Researcher: The target is an aldo/keto reductase from Lachnospiraceae.

Target sequence: MGMSNMTITKLEQILPLCRIRPTVLEVEMNPTFQQPKLFEYCKAHDILPIAFSPMGSPCRPERDTEEGDVVTFELPELVEIAKSHHCHPALICMKWAVQRGHVPIPFSIYENEYIGNLKTVTEDFLTDEEMEALRKADKNARLIKGKVFLWEGAKDWRDIWDRED

Starting minibinder: GFNFSGFNKSQFAIIAYTMFYVLARRYGEDKFDPEELEELFEELEDKADSDEEAYELFLRVVEALREFIRENQ

Modeller: All structures and binding outcomes here come from prediction, not measurement.

Researcher: In round one, is predicted binding preserved, improved or reduced by the binder mutations Phe7 to Tyr and Ile15 to Trp?

Modeller: Greatly reduced. Phe7, in the opening loop, packs against target Ile105 and Phe107, while Tyr only grazes target Pro106. Trp15, in the first helix, keeps Ile's contacts, but binder Gln11 loses its hydrogen bond to the target Pro106 backbone. The added hydroxyl or bulk may disturb this nonpolar patch. The start remains the reference.

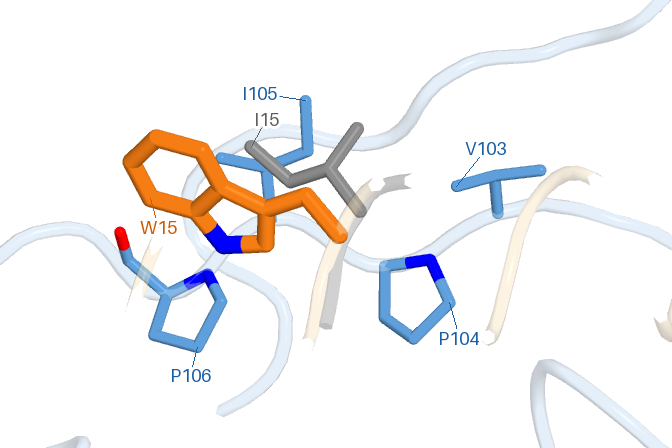
Ile15 to Trp beside target Ile105 and Pro106, with the old side chain gray, the new one orange and target residues blue. The close-ups each come from a single predicted structure, whose polar contacts are dashed; some don't hold up in repeat predictions, and the text doesn't count them.

Researcher: Compare Ser10 to Ala plus Pro34 to Lys with the reference: which is predicted to bind more tightly?

Modeller: The variant, which becomes the reference. Neither position steadily touches the target before or after, so contacts don't explain it. Ala and Lys generally suit helices better than Ser and Pro, so they may steady the first and second helices.

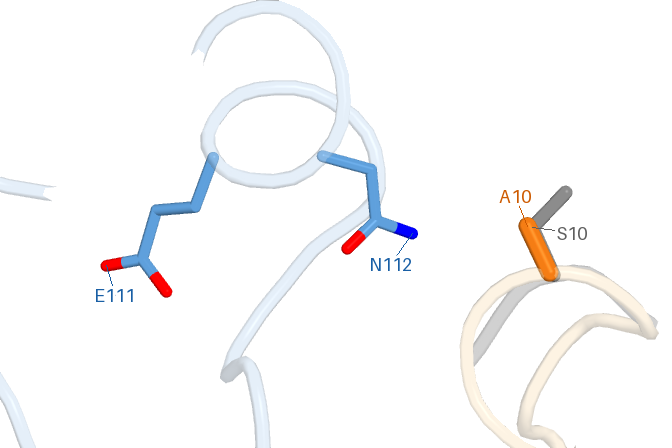
Ser10 to Ala near target Glu111 and Asn112.

Researcher: Is a variant with Asn8 to Ser and Phe41 to Ile a stronger predicted binder?

Modeller: No, equivalent, so the reference stays. Loop residue 8 only brushes target Asn112 either way. Phe41, in the second helix, has no steady target contact, and Ile just grazes target Leu118. Both seem peripheral.

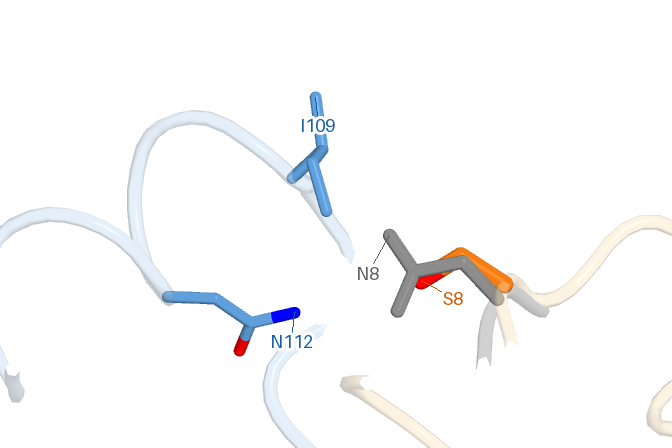
Asn8 to Ser near target Ile109 and Asn112.

Researcher: Would Phe4 to Leu and Leu23 to Arg hurt how this binder sticks?

Modeller: Yes, they're predicted to hurt badly. Leu4 loses the loop's Phe4 contact with target Ile105, perhaps for lack of reach. Arg23, in the first helix, still lies against target Leu48 and adds a hydrogen bond to the target Thr23 backbone, but binder Arg66, Ile69 and Arg70 each lose a contact there. A long, charged chain may displace its neighbours.

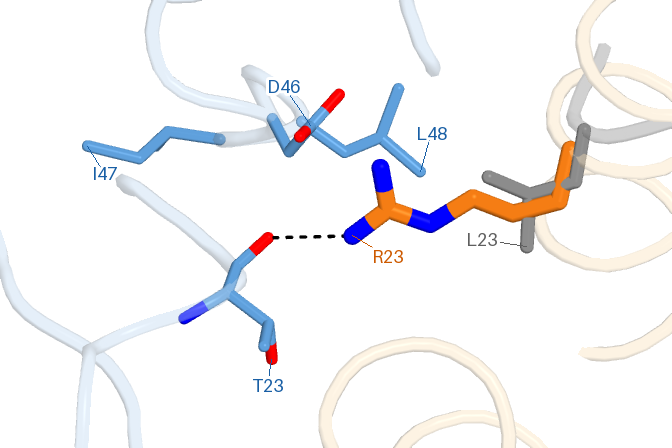
Leu23 to Arg among target Thr23, Asp46, Ile47 and Leu48.

Researcher: What happens to predicted binding with Thr18 to Ser and Lys31 to Pro?

Modeller: It improves, and both are carried into the new reference. Thr18, in the first helix, rests on target Val98, whereas Ser rests on target Val103. Binder Val22 gains target Leu48, and binder Arg25 forms a salt bridge with target Asp124, though binder Tyr17 loses a hydrogen bond. Position 31 has no steady target contact either way. The smaller Ser may let the helix settle, or Pro may stiffen its loop; their effects can't be separated.

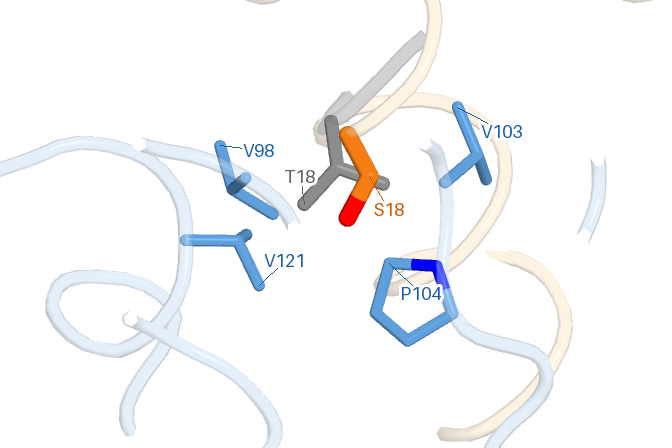
Thr18 to Ser beside target Val98 and Val103.

Researcher: Which should bind more tightly, the reference or a variant with Gly1 to Arg and Tyr27 to Ile?

Modeller: The reference, by a wide predicted margin. Tyr27, in the first helix, packs against target Asp46 and hydrogen-bonds to it. Ile, shorter and without a hydroxyl, does neither. Arg1 also gives up Gly's faint contacts with target Ser4 and Glu26, so either mutation could contribute.

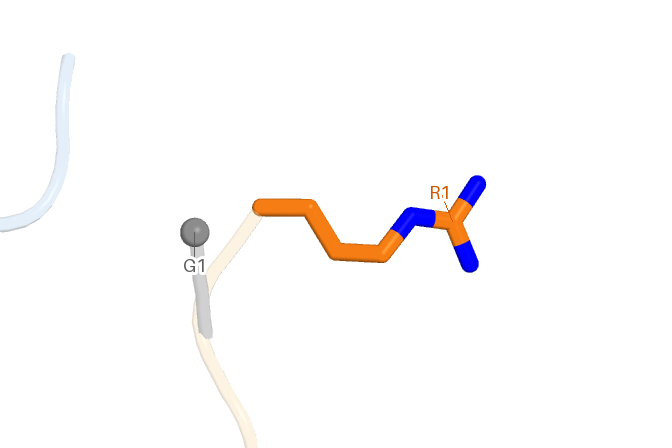
Gly1 to Arg, with the old binder laid onto the new pose and no target residue close enough to draw.

Researcher: Do Asn8 to Ser and Asp33 to Ser make a stronger predicted binder?

Modeller: No, it looks the same, and neither is kept. In this reference Asn8 hydrogen-bonds to target Glu111, and Ser's hydroxyl does too. Loop position 33 makes no steady target contact as Asp or Ser.

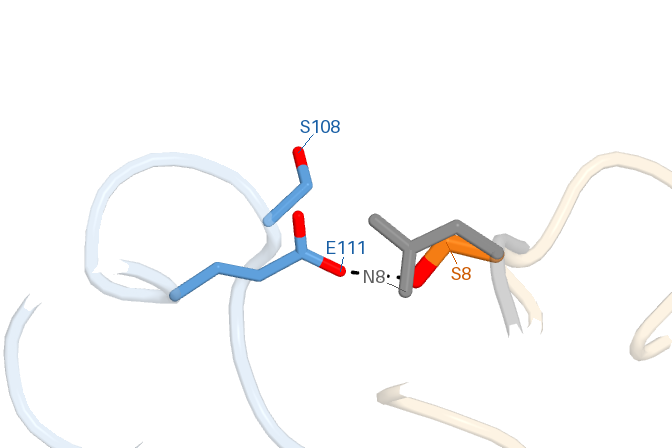
Asn8 to Ser near target Ser108 and Glu111.

Researcher: Would Phe4 to Gln and Asn72 to Glu hurt binding?

Modeller: Yes, that's the prediction. Polar Gln loses Phe's contact with target Ile105. Asn72, in the third helix, grazes target Asp46, while Glu doesn't, possibly because like charges repel. The binder also shifts position, and its Ser18 and Val22 lose nonpolar contacts.

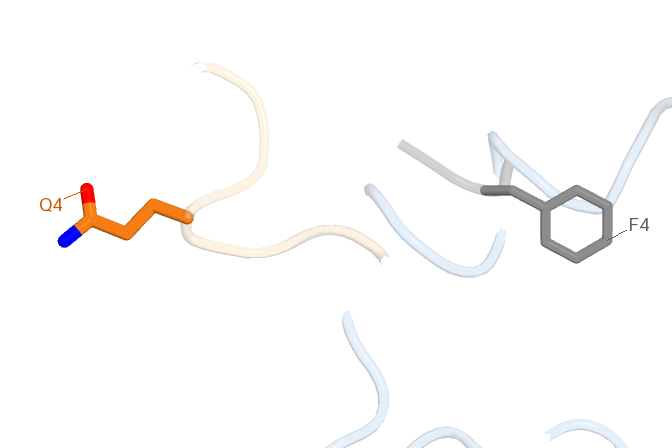
Phe4 to Gln, with the old binder overlaid on the new pose and no target residue near enough to show.

Researcher: Do Arg66 to His and Gln73 to Tyr preserve, improve or reduce predicted binding?

Modeller: They reduce it sharply. His66, in the third helix, keeps Arg's hydrogen bonds to target Met1 and Thr23 but loses target Val24. Terminal Gln73 hydrogen-bonds to the backbone of target Pro22 and Asp46; Tyr keeps only the packing against Asp46. An amide probably suits those backbone groups better than a ring.

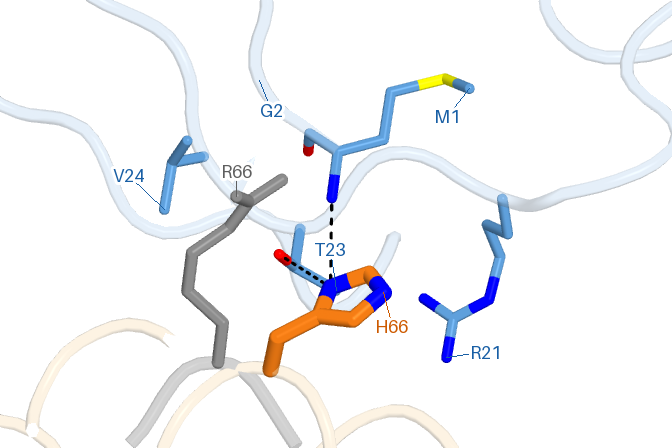
Arg66 to His among target Met1, Thr23 and Val24.

Researcher: How do Phe2 to Arg and Ile69 to Tyr compare with the reference?

Modeller: The reference is predicted to bind far better. Phe2, in the opening loop, lies across target strand residues Val24, Glu26 and Ile50, and Arg loses them all. Ile69, in the third helix, sits against target Thr23 and Leu48, while Tyr merely brushes target Arg21. The pose shifts, plausibly because two hydrophobic anchors go together.

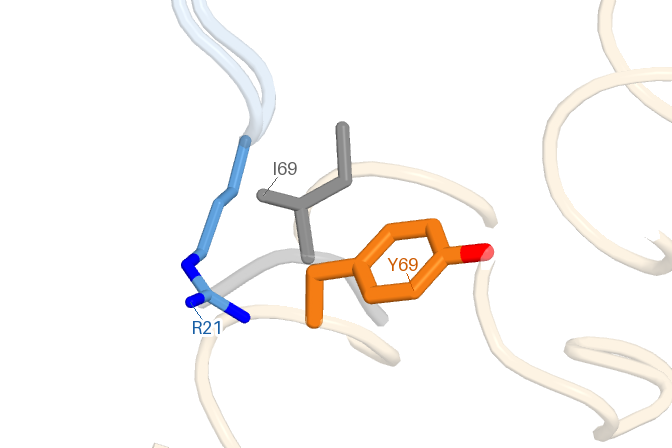
Ile69 to Tyr near target Arg21, with the old binder laid onto the new pose.

Researcher: Is predicted binding stronger with Asn8 to Gln and Ile14 to Lys?

Modeller: No, weaker. The longer Gln misses the hydrogen bond to target Glu111. Ile14, in the first helix, nestles against target Pro106, Leu118 and Val121. Lys trades Pro106 for target Ile115 and a hydrogen bond to the target Gly116 backbone, but a charge is probably costly in such greasy surroundings.

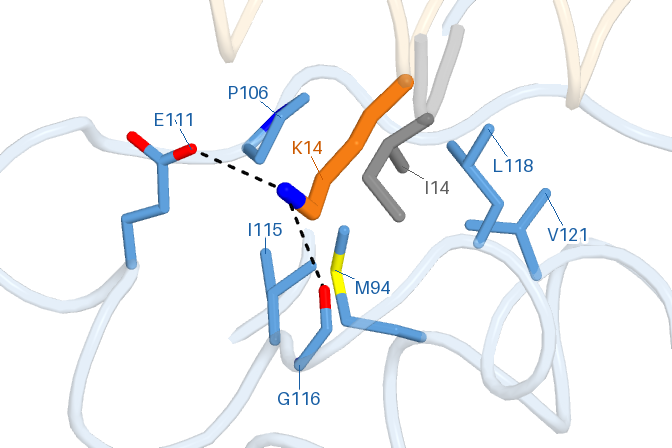
Ile14 to Lys among target Pro106, Ile115, Gly116, Leu118 and Val121.

Researcher: Would Phe2 to Ala and Phe4 to Asn hurt?

Modeller: Yes, a large loss is predicted. Ala2 loses target Val24, Glu26 and Ile50, and Asn4 loses target Ile105. As with earlier replacements at these positions, the contacts vanish with the rings, suggesting that this loop needs large hydrophobic side chains.

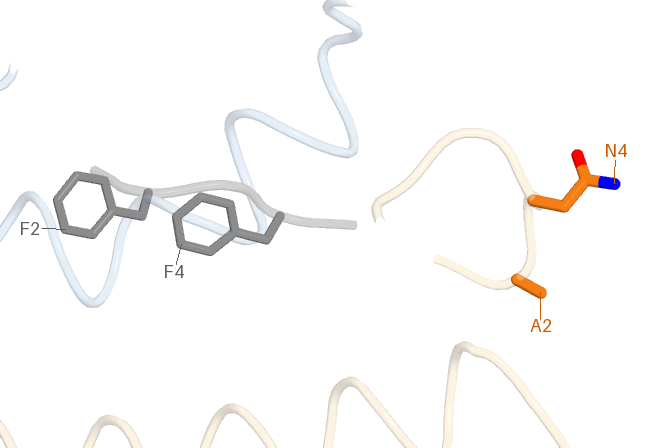
Phe2 to Ala and Phe4 to Asn, with the old binder overlaid on the new pose and no target residue close enough to draw.

Researcher: How does predicted binding respond to Ala10 to Met and Val22 to Met?

Modeller: It drops steeply, and the binder can't be placed reliably, so its new contacts are unknown. In the reference, Ala10 only grazes target Glu111, while Val22, in the first helix, fits among target Leu48, Val98, Gly101 and Val103. Met may be too long for that space.

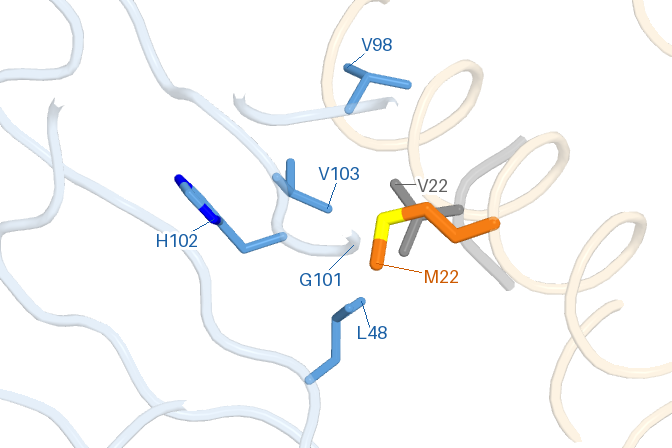
Val22 to Met among target Leu48, Val98, Gly101 and Val103.

Researcher: Which is expected to bind more tightly, the reference or Leu23 to Thr with Arg70 to Thr?

Modeller: The reference, by far. Binder Thr23 hardly reaches target Leu48, and Thr70, in the third helix, loses Arg's contact with target Thr23. The salt bridge to target Asp124 also goes. Both replacements may be too short.

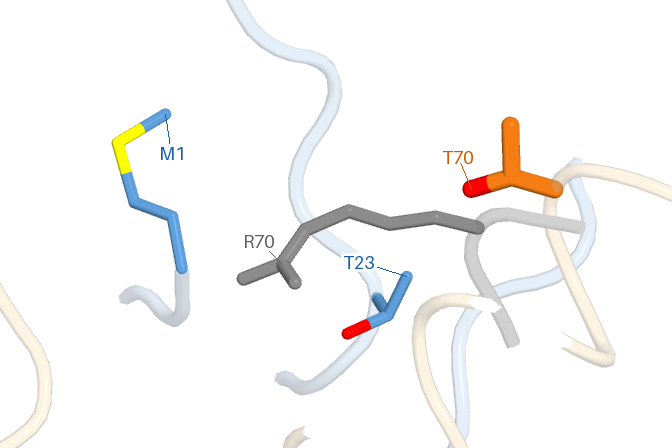
Arg70 to Thr near target Met1 and Thr23.

Researcher: Do Ala10 to Gln and Val22 to Trp strengthen predicted binding?

Modeller: No, it's much weaker, again without a trustworthy pose. Trp could overfill Val22's hollow beside target Val98 and Val103. That fits the Met result, but position 10 grows in both rounds too, so the cause is uncertain.

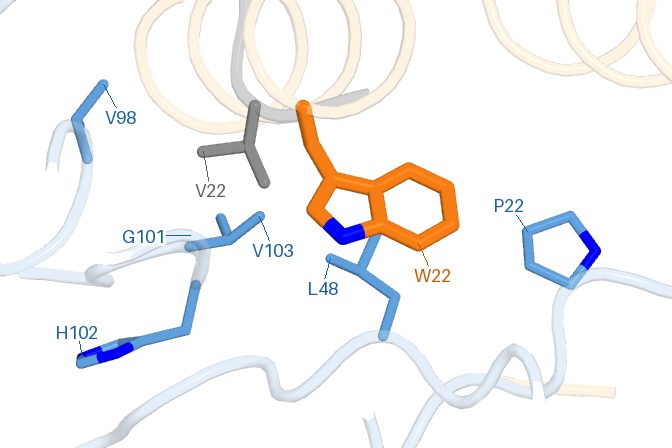
Val22 to Trp among target Leu48, Val98, Gly101 and Val103.

Researcher: Would Phe7 to Asn and Arg70 to Glu hurt binding?

Modeller: Yes, they're predicted to. Asn7 loses target Ile105, as Tyr did, suggesting that a fully nonpolar side chain fits better. Glu70 still packs against target Thr23, so length may matter more than charge for that contact.

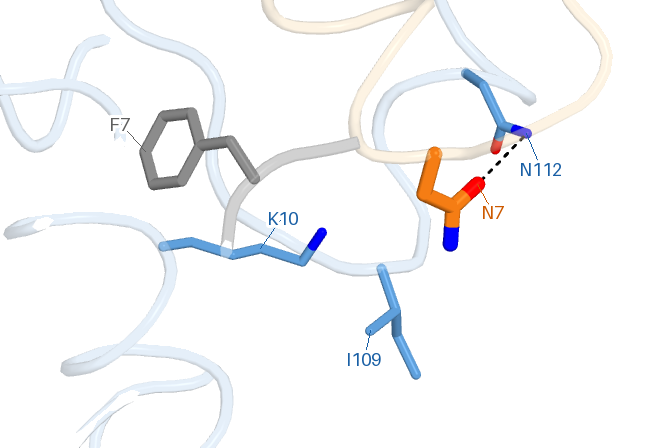
Phe7 to Asn near target Lys10, Ile109 and Asn112, with the old binder laid onto the new pose.

Researcher: Which design comes out best overall?

Modeller: The one carrying Ser10 to Ala, Pro34 to Lys, Thr18 to Ser and Lys31 to Pro. It is predicted to bind better than the start, with a confidently modelled interface.

Final sequence: GFNFSGFNKAQFAIIAYSMFYVLARRYGEDPFDKEELEELFEELEDKADSDEEAYELFLRVVEALREFIRENQ

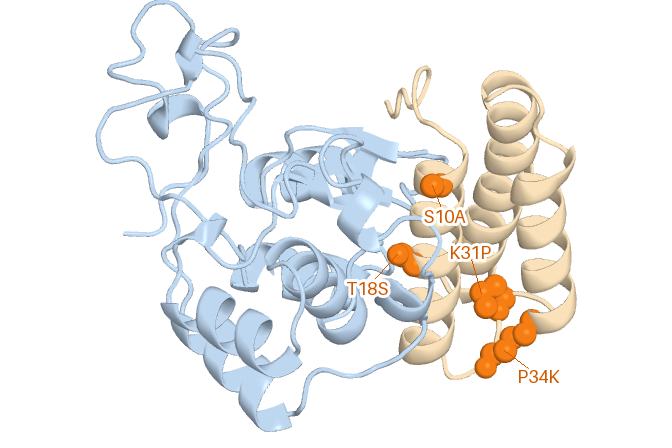
The whole final complex, with the target pale blue, the binder pale orange and side chains that differ from the start as orange spheres.

Researcher: What does this target want from a binder?

Modeller: Mutations come in pairs, so single-position lessons are inferences. The predictions favor Phe at binder position 2, on the target's strands, and at 4 and 7, on target Ile105. Along the first helix they favor nonpolar Ile14, Ile15 and Leu23, with compact Ser18 and Val22 against target Val103. Binder Ile69 and the long Arg66 and Arg70 cover the area around target Thr23.

Polar contacts complete the modelled interface: binder Tyr27 and Gln73 at target Asp46, Arg25 at target Asp124, Gln11 at the target Pro106 backbone, and Asn or Ser at 8 for target Glu111. Away from the main contacts, helix-friendly residues and a loop proline may help.

The predictions argue against removing the loop's Phe rings, putting charges on nonpolar patches, enlarging residues in snug spaces, or giving up the hydrogen bonds around target Asp46.